# Designing a minibinder for a Thermococcaceae HMA domain

The target, from an HMA domain-containing protein of Thermococcaceae: MVKAVLRIPNMSCQHCVMRIKKAIESVGAKGEVSLEKKTAVVEFEPEKVSLDDIINAIKRYGYEVEIGGEGC

The starting binder, 80 residues long: SSTRIRIRLMIRILEHIIRAIENGRRVNRRNVRRQYRRYRRYVRRVRRRNRELGELIRKAEELLDKLEDLLEALEEEEEN

Structure prediction before any mutation:
Amino acid sequence: MVKAVLRIPNMSCQHCVMRIKKAIESVGAKGEVSLEKKTAVVEFEPEKVSLDDIINAIKRYGYEVEIGGEGC
Amino acid sequence: SSTRIRIRLMIRILEHIIRAIENGRRVNRRNVRRQYRRYRRYVRRVRRRNRELGELIRKAEELLDKLEDLLEALEEEEEN
């Protein structure tokens, strides 16, 4: 598993947290979403699902996504 | 900066994929080939724009070269 930190600056409410977590899970990754920090920590197996797949899944819900760190 | 962070993350991703293939784990070969092409383009672009990242770029290029060799070997196994 590889961990990455994504920043989601337009995450504004608790419903956003649930939507983002669902988006991450829909492509086979795990996510811990923080409304307070406006971040998602994602864990994934890159040989099966790409970081781009995760980012695009979140963007489809209308969120901005930036890579924020390595997560290790 | 942001570019350095992205390249370091890419290096960890490439290392994980390479280890997965070398250990005989199942991989999504089409998806991994797509990631390879995107990362190769990105590294070429950054190399032209930011020479201070030379060591990270060389590491990324080394891993991309190795991943290409592994993908070619996997594709040959499918033909046999």

The site centers on the target's Pro46 to Ser50 loop, with neighboring strand and helix residues and parts of both chain ends. The binder covers it with two helices and their connecting loop.

All structures and outcomes here come from computer prediction, not measurement. Each variant adds one mutation to the reference, meaning the best design so far, and is compared with it.

## The two helices and their connecting loop

Is Asn31 to Val a gain or a loss for binding? A predicted gain. In the binder's second helix, Asn31 hydrogen-bonds to the target's Asp53. Valine gives up that bond and lies against target Lys48, Val49 and Ser50, suggesting that nonpolar coverage of this loop is worth more than an exposed polar contact. This variant becomes the reference.

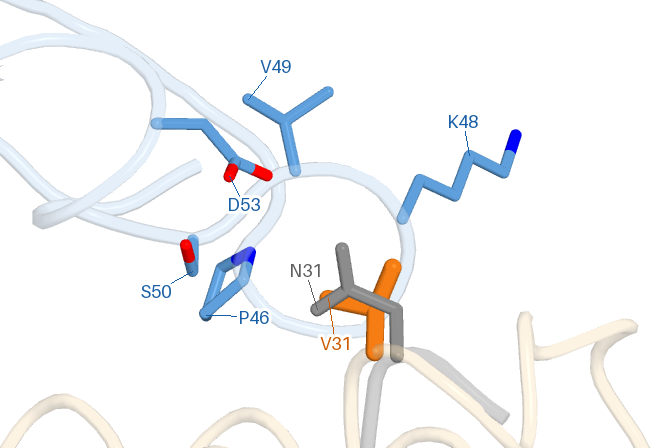
Asn31 to Val near target Lys48, Val49, Ser50 and Asp53, with the old side chain gray, the new one orange and target residues blue. Each close-up shows one of several predicted models, with close polar atoms joined by dashes; the text follows the consensus of the predictions, so the two can differ.

How does Arg12 to Val compare with the reference in affinity? It is predicted to match it closely. Arg12, in the binder's first helix, hydrogen-bonds to the backbone of target Lys3, whereas valine rests against target Val2 and Glu70. The new packing may offset the lost bond. Arg12 stays.

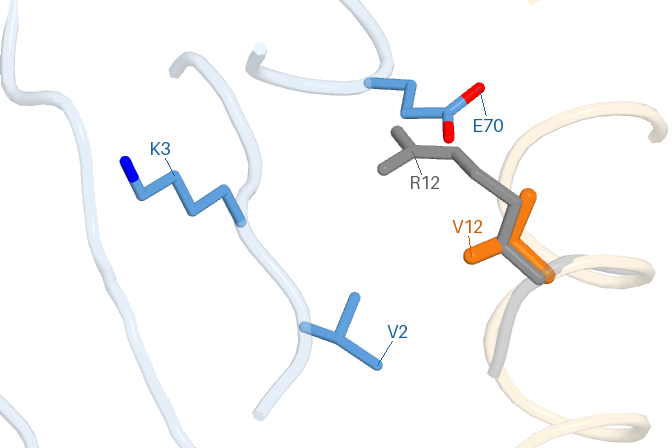
Arg12 to Val, with target Val2, Lys3 and Glu70.

Does Ile17 to Ala compromise recognition of the target? Yes, predicted recognition suffers. From the first helix, Ile17 presses against target Pro46 and Glu47. Alanine only grazes Pro46, and the binder's His16 loses its hydrogen bond to Glu47. A methyl group is probably too small to fill this space, and the mutation is dropped.

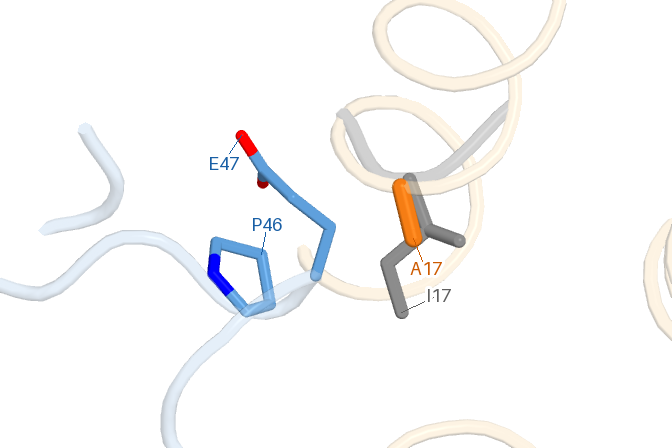
Ile17 to Ala, with target Pro46 and Glu47.

Does Val27 to Glu make this a weaker binder? Yes, far weaker in the prediction. Val27, in the binder's connecting loop, sits against target Glu47. With glutamate there, no reliable bound arrangement emerges. A longer, charged side chain may be hard to accommodate where a compact nonpolar one fits, so valine remains.

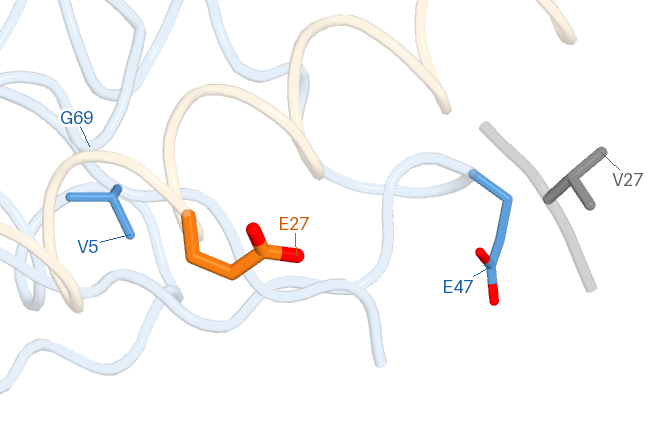
Val27 to Glu, laid onto the earlier design's pose, with target Val5, Glu47 and Gly69.

Is His16 to Asn neutral as far as binding goes? Yes, it is expected to be neutral. The binder's His16 touches target Met1, Val2 and Pro46, and hydrogen-bonds to Glu47 and the Met1 backbone. Asparagine keeps the backbone bond and the Val2 and Pro46 contacts, so the Glu47 bond appears dispensable. A new salt bridge from binder Arg12 to target Glu70 may help compensate. The reference is unchanged.

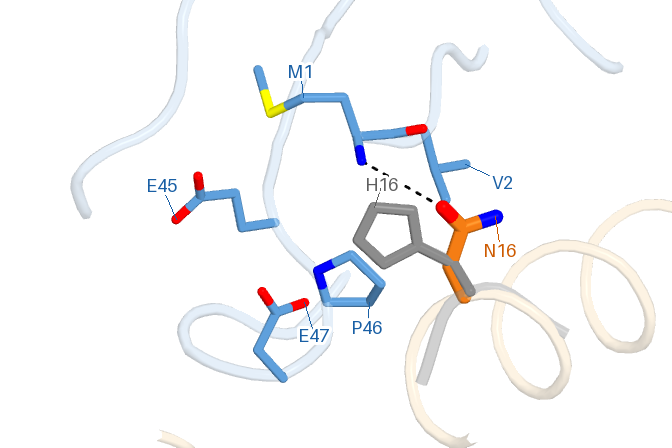
His16 to Asn, with target Met1, Val2, Glu45, Pro46 and Glu47.

Would you count Ile13 to Lys as a gain or a loss? A large predicted loss. Ile13, in the first helix, nestles against target Phe44 and Pro46, and the lysine variant cannot be placed on the target with confidence. Burying a charge against these nonpolar rings is likely costly. Isoleucine is kept.

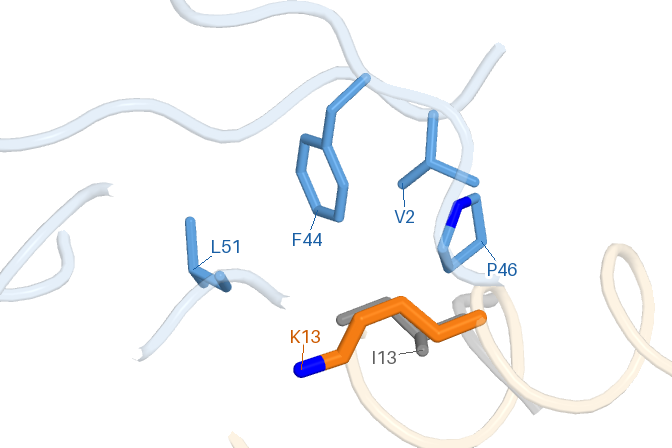
Ile13 to Lys, with target Val2, Phe44, Pro46 and Leu51.

## The binder's tail and the contacts around target Glu47

How does Asn80 to Gln measure up against the reference? Their predicted affinities are about equal. Neither amide makes lasting contact with the target from this last position in the binder. Binder Arg8 and Leu9 pick up contacts with target Glu70, without evident benefit, and the mutation is not retained.

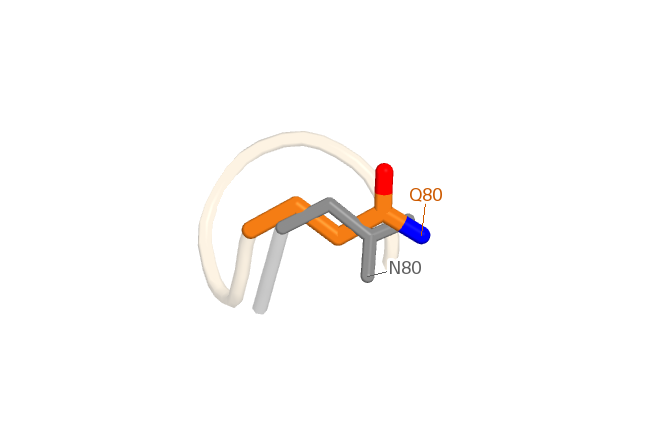
Asn80 to Gln, with no target residue close enough to draw.

Does Ile17 to Met impair recognition? No, modelled recognition is essentially unaffected. Methionine reaches target Pro46 and Glu47 just as isoleucine does. Taken with the alanine variant, this suggests that nonpolar bulk matters more here than branching. The reference keeps Ile17.

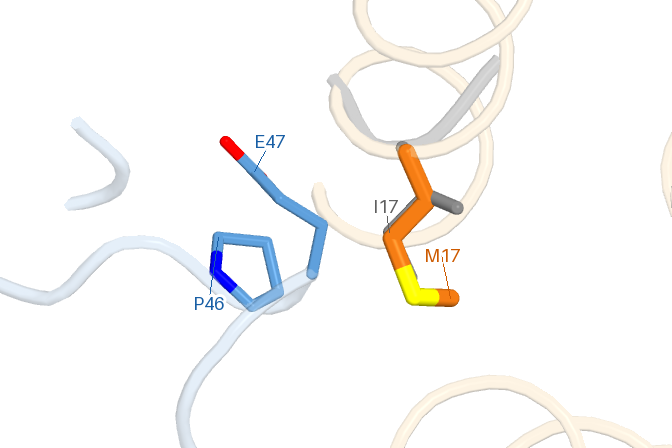
Ile17 to Met, with target Pro46 and Glu47.

Might Val31 to Pro weaken the binder? Yes, it is computed to bind more weakly. Valine lies along target Lys48, Val49 and Ser50, while proline only brushes Lys48, Ser50 and Asp53. The thinner contact probably explains the loss, and proline's constrained backbone may also disturb the second helix. Val31 stays.

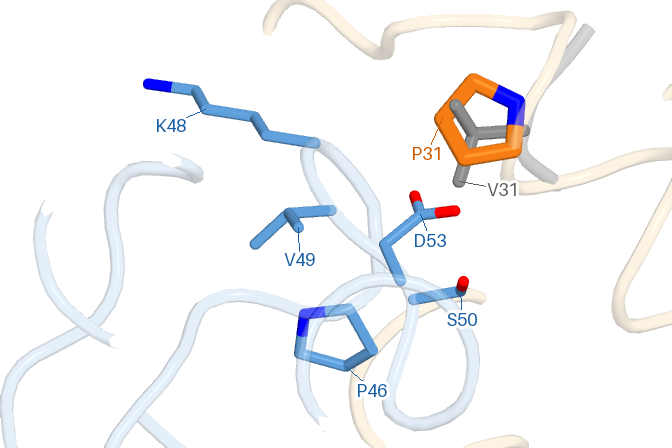
Val31 to Pro, with target Pro46, Lys48, Val49, Ser50 and Asp53.

Is Val27 to Arg a neutral change? No, it is predicted to be highly detrimental. Arginine might seem a natural partner for target Glu47, which valine touches, yet the variant has no dependable binding position. Since both charge signs fare badly here, the likelier problem is length or polarity. The mutation is discarded.

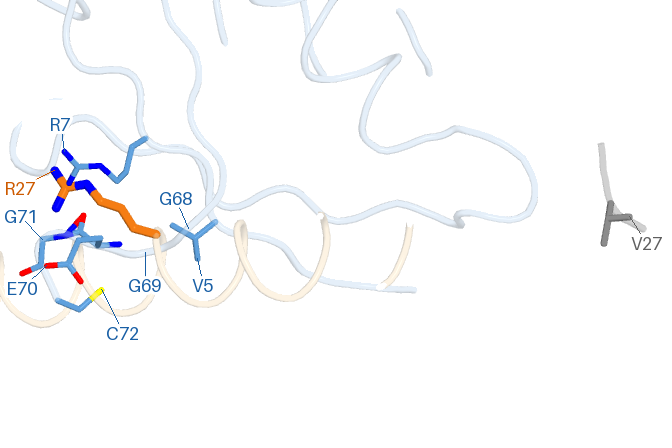
Val27 to Arg, laid onto the earlier design's pose, with target Val5, Arg7 and Gly68 through Cys72.

Does binding gain or lose from Asn28 to Tyr? By the prediction, it loses heavily. Asn28, in the connecting loop, forms a backbone-to-backbone hydrogen bond with target Glu47. Tyrosine has the same backbone groups, but the modelled complex becomes too uncertain to read. The ring may crowd the loop or alter the shape that presents this bond. Asn28 is retained.

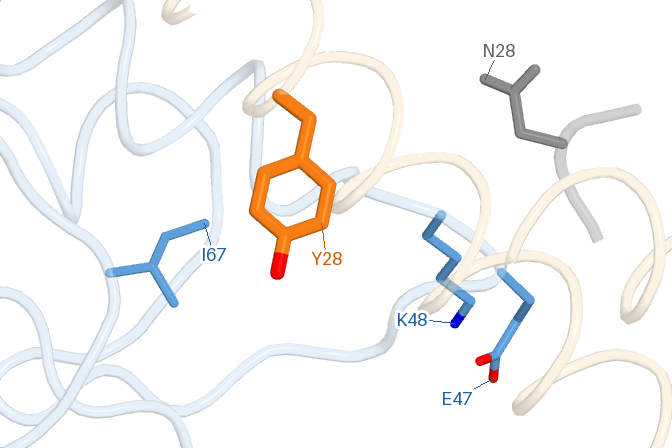
Asn28 to Tyr, laid onto the earlier design's pose, with target Glu47, Lys48 and Ile67.

## The binder's outlying positions and helical face

Where does Asn50 to His stand relative to the reference? It far outperforms it in predicted affinity. This position lies in a binder loop away from the interface, and neither side chain holds a contact with the target. The contacts therefore do not explain the gain, though an effect on the binder's own fold is conceivable. This variant, carrying Val31 and His50, becomes the reference.

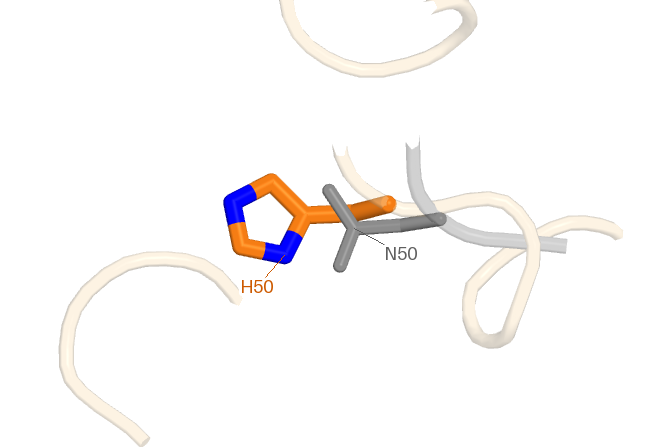
Asn50 to His, with no target residue near enough to show.

Is recognition compromised by Ile17 to Leu? No, it is expected to be much the same. Leucine preserves the packing against target Pro46 and Glu47, although binder His16 loses its bond to the target's Met1 backbone. Like methionine, it seems to supply enough nonpolar bulk. Isoleucine stays in place.

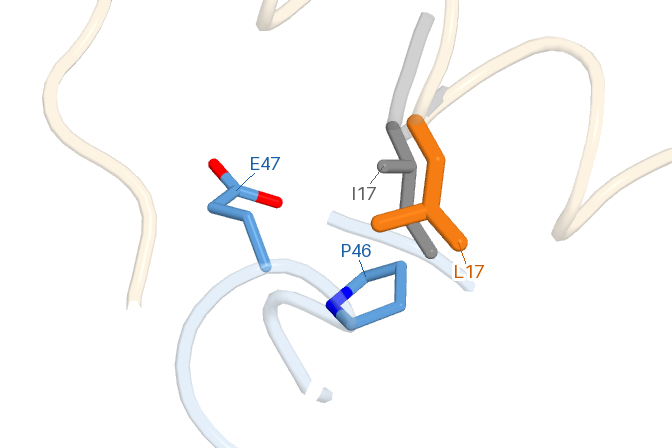
Ile17 to Leu, with target Pro46 and Glu47.

Does His16 to Tyr leave the binder weaker? Not weaker, just equivalent in the model. Tyrosine keeps the hydrogen bond to the target's Met1 backbone and the contacts with Met1, Val2 and Pro46. It rests against Glu47 instead of hydrogen-bonding to it. This first-helix position apparently accepts polar side chains of quite different sizes, and His16 remains.

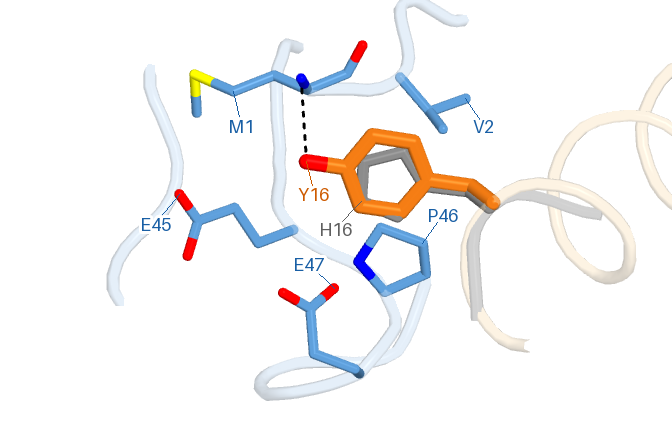
His16 to Tyr, with target Met1, Val2, Glu45, Pro46 and Glu47.

Is Val32 to Trp neutral for binding? No, the prediction is much worse. Val32, in the second helix, sits against target Glu47. Tryptophan instead touches Pro46 and hydrogen-bonds to its backbone, while binder Arg25 gains a salt bridge to target Glu45.

However, binder Asn28 loses its backbone bond to Glu47, His16 its bond to Met1, and Ile17 its contact with Pro46. The bulky ring seems to displace the surrounding interface, so valine is kept.

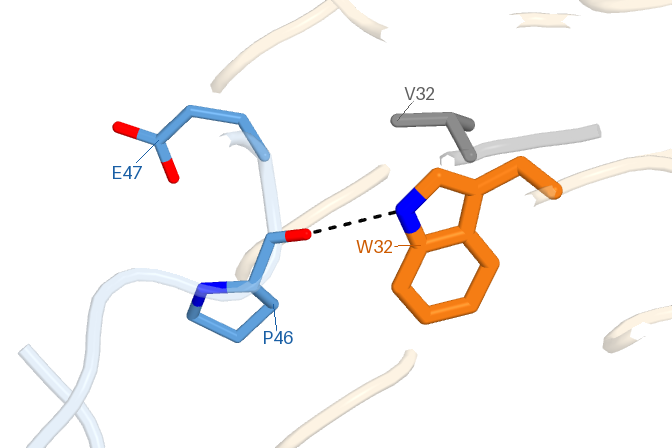
Val32 to Trp, with target Pro46 and Glu47.

Should Ser2 to Met be counted a gain or a loss? Neither, as predicted binding hardly changes. Ser2, at the start of the first helix, has no persistent target contact. Methionine reaches target Gly68, but a contact this peripheral apparently adds little, and it is not adopted.

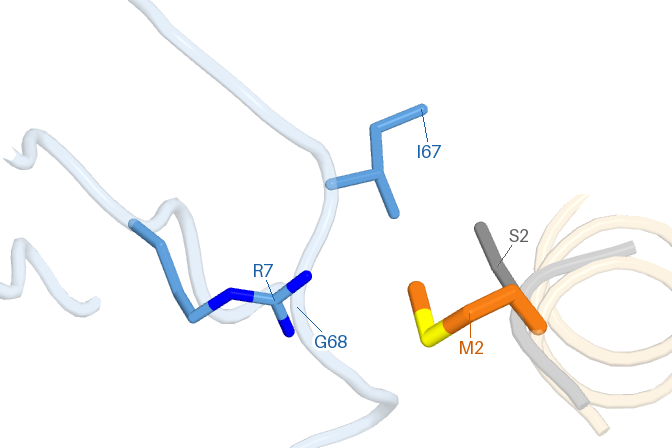
Ser2 to Met, with target Arg7, Ile67 and Gly68.

## The whole interface

The best design combines Asn31 to Val with Asn50 to His. It has a confidently modelled interface and is predicted to bind far better than the starting design.

Its sequence: SSTRIRIRLMIRILEHIIRAIENGRRVNRRVVRRQYRRYRRYVRRVRRRHRELGELIRKAEELLDKLEDLLEALEEEEEN

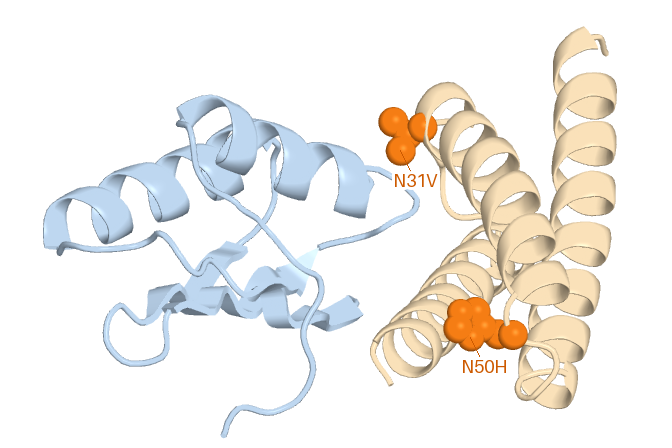
The final complex, with the target pale blue, the binder pale orange and side chains that differ from the start as orange spheres.

What does this target want from a binder? The predictions favor close nonpolar packing around its Pro46 and Glu47. Binder Ile13 covers target Phe44 and Pro46, and position 17 needs a sizable nonpolar side chain, with isoleucine, leucine and methionine performing alike. Compact valines suit binder positions 27 and 32, against target Glu47, and position 31, along target Lys48 to Ser50.

Polar contacts surround this packing. The predictions favor keeping binder Asn28, whose backbone bonds to target Glu47. Binder Gln35 bonds to the target's Pro46 backbone, while Arg34 and Arg38 pair with target Asp53 and Asp52, though these three positions are untested. Binder positions 2, 12, 16 and 80 tolerate the substitutions tried, and His50 is favored for reasons the contacts do not reveal.

The predictions argue against charge at binder positions 13 and 27, large aromatic rings at 28 and 32, alanine at 17 and proline at 31.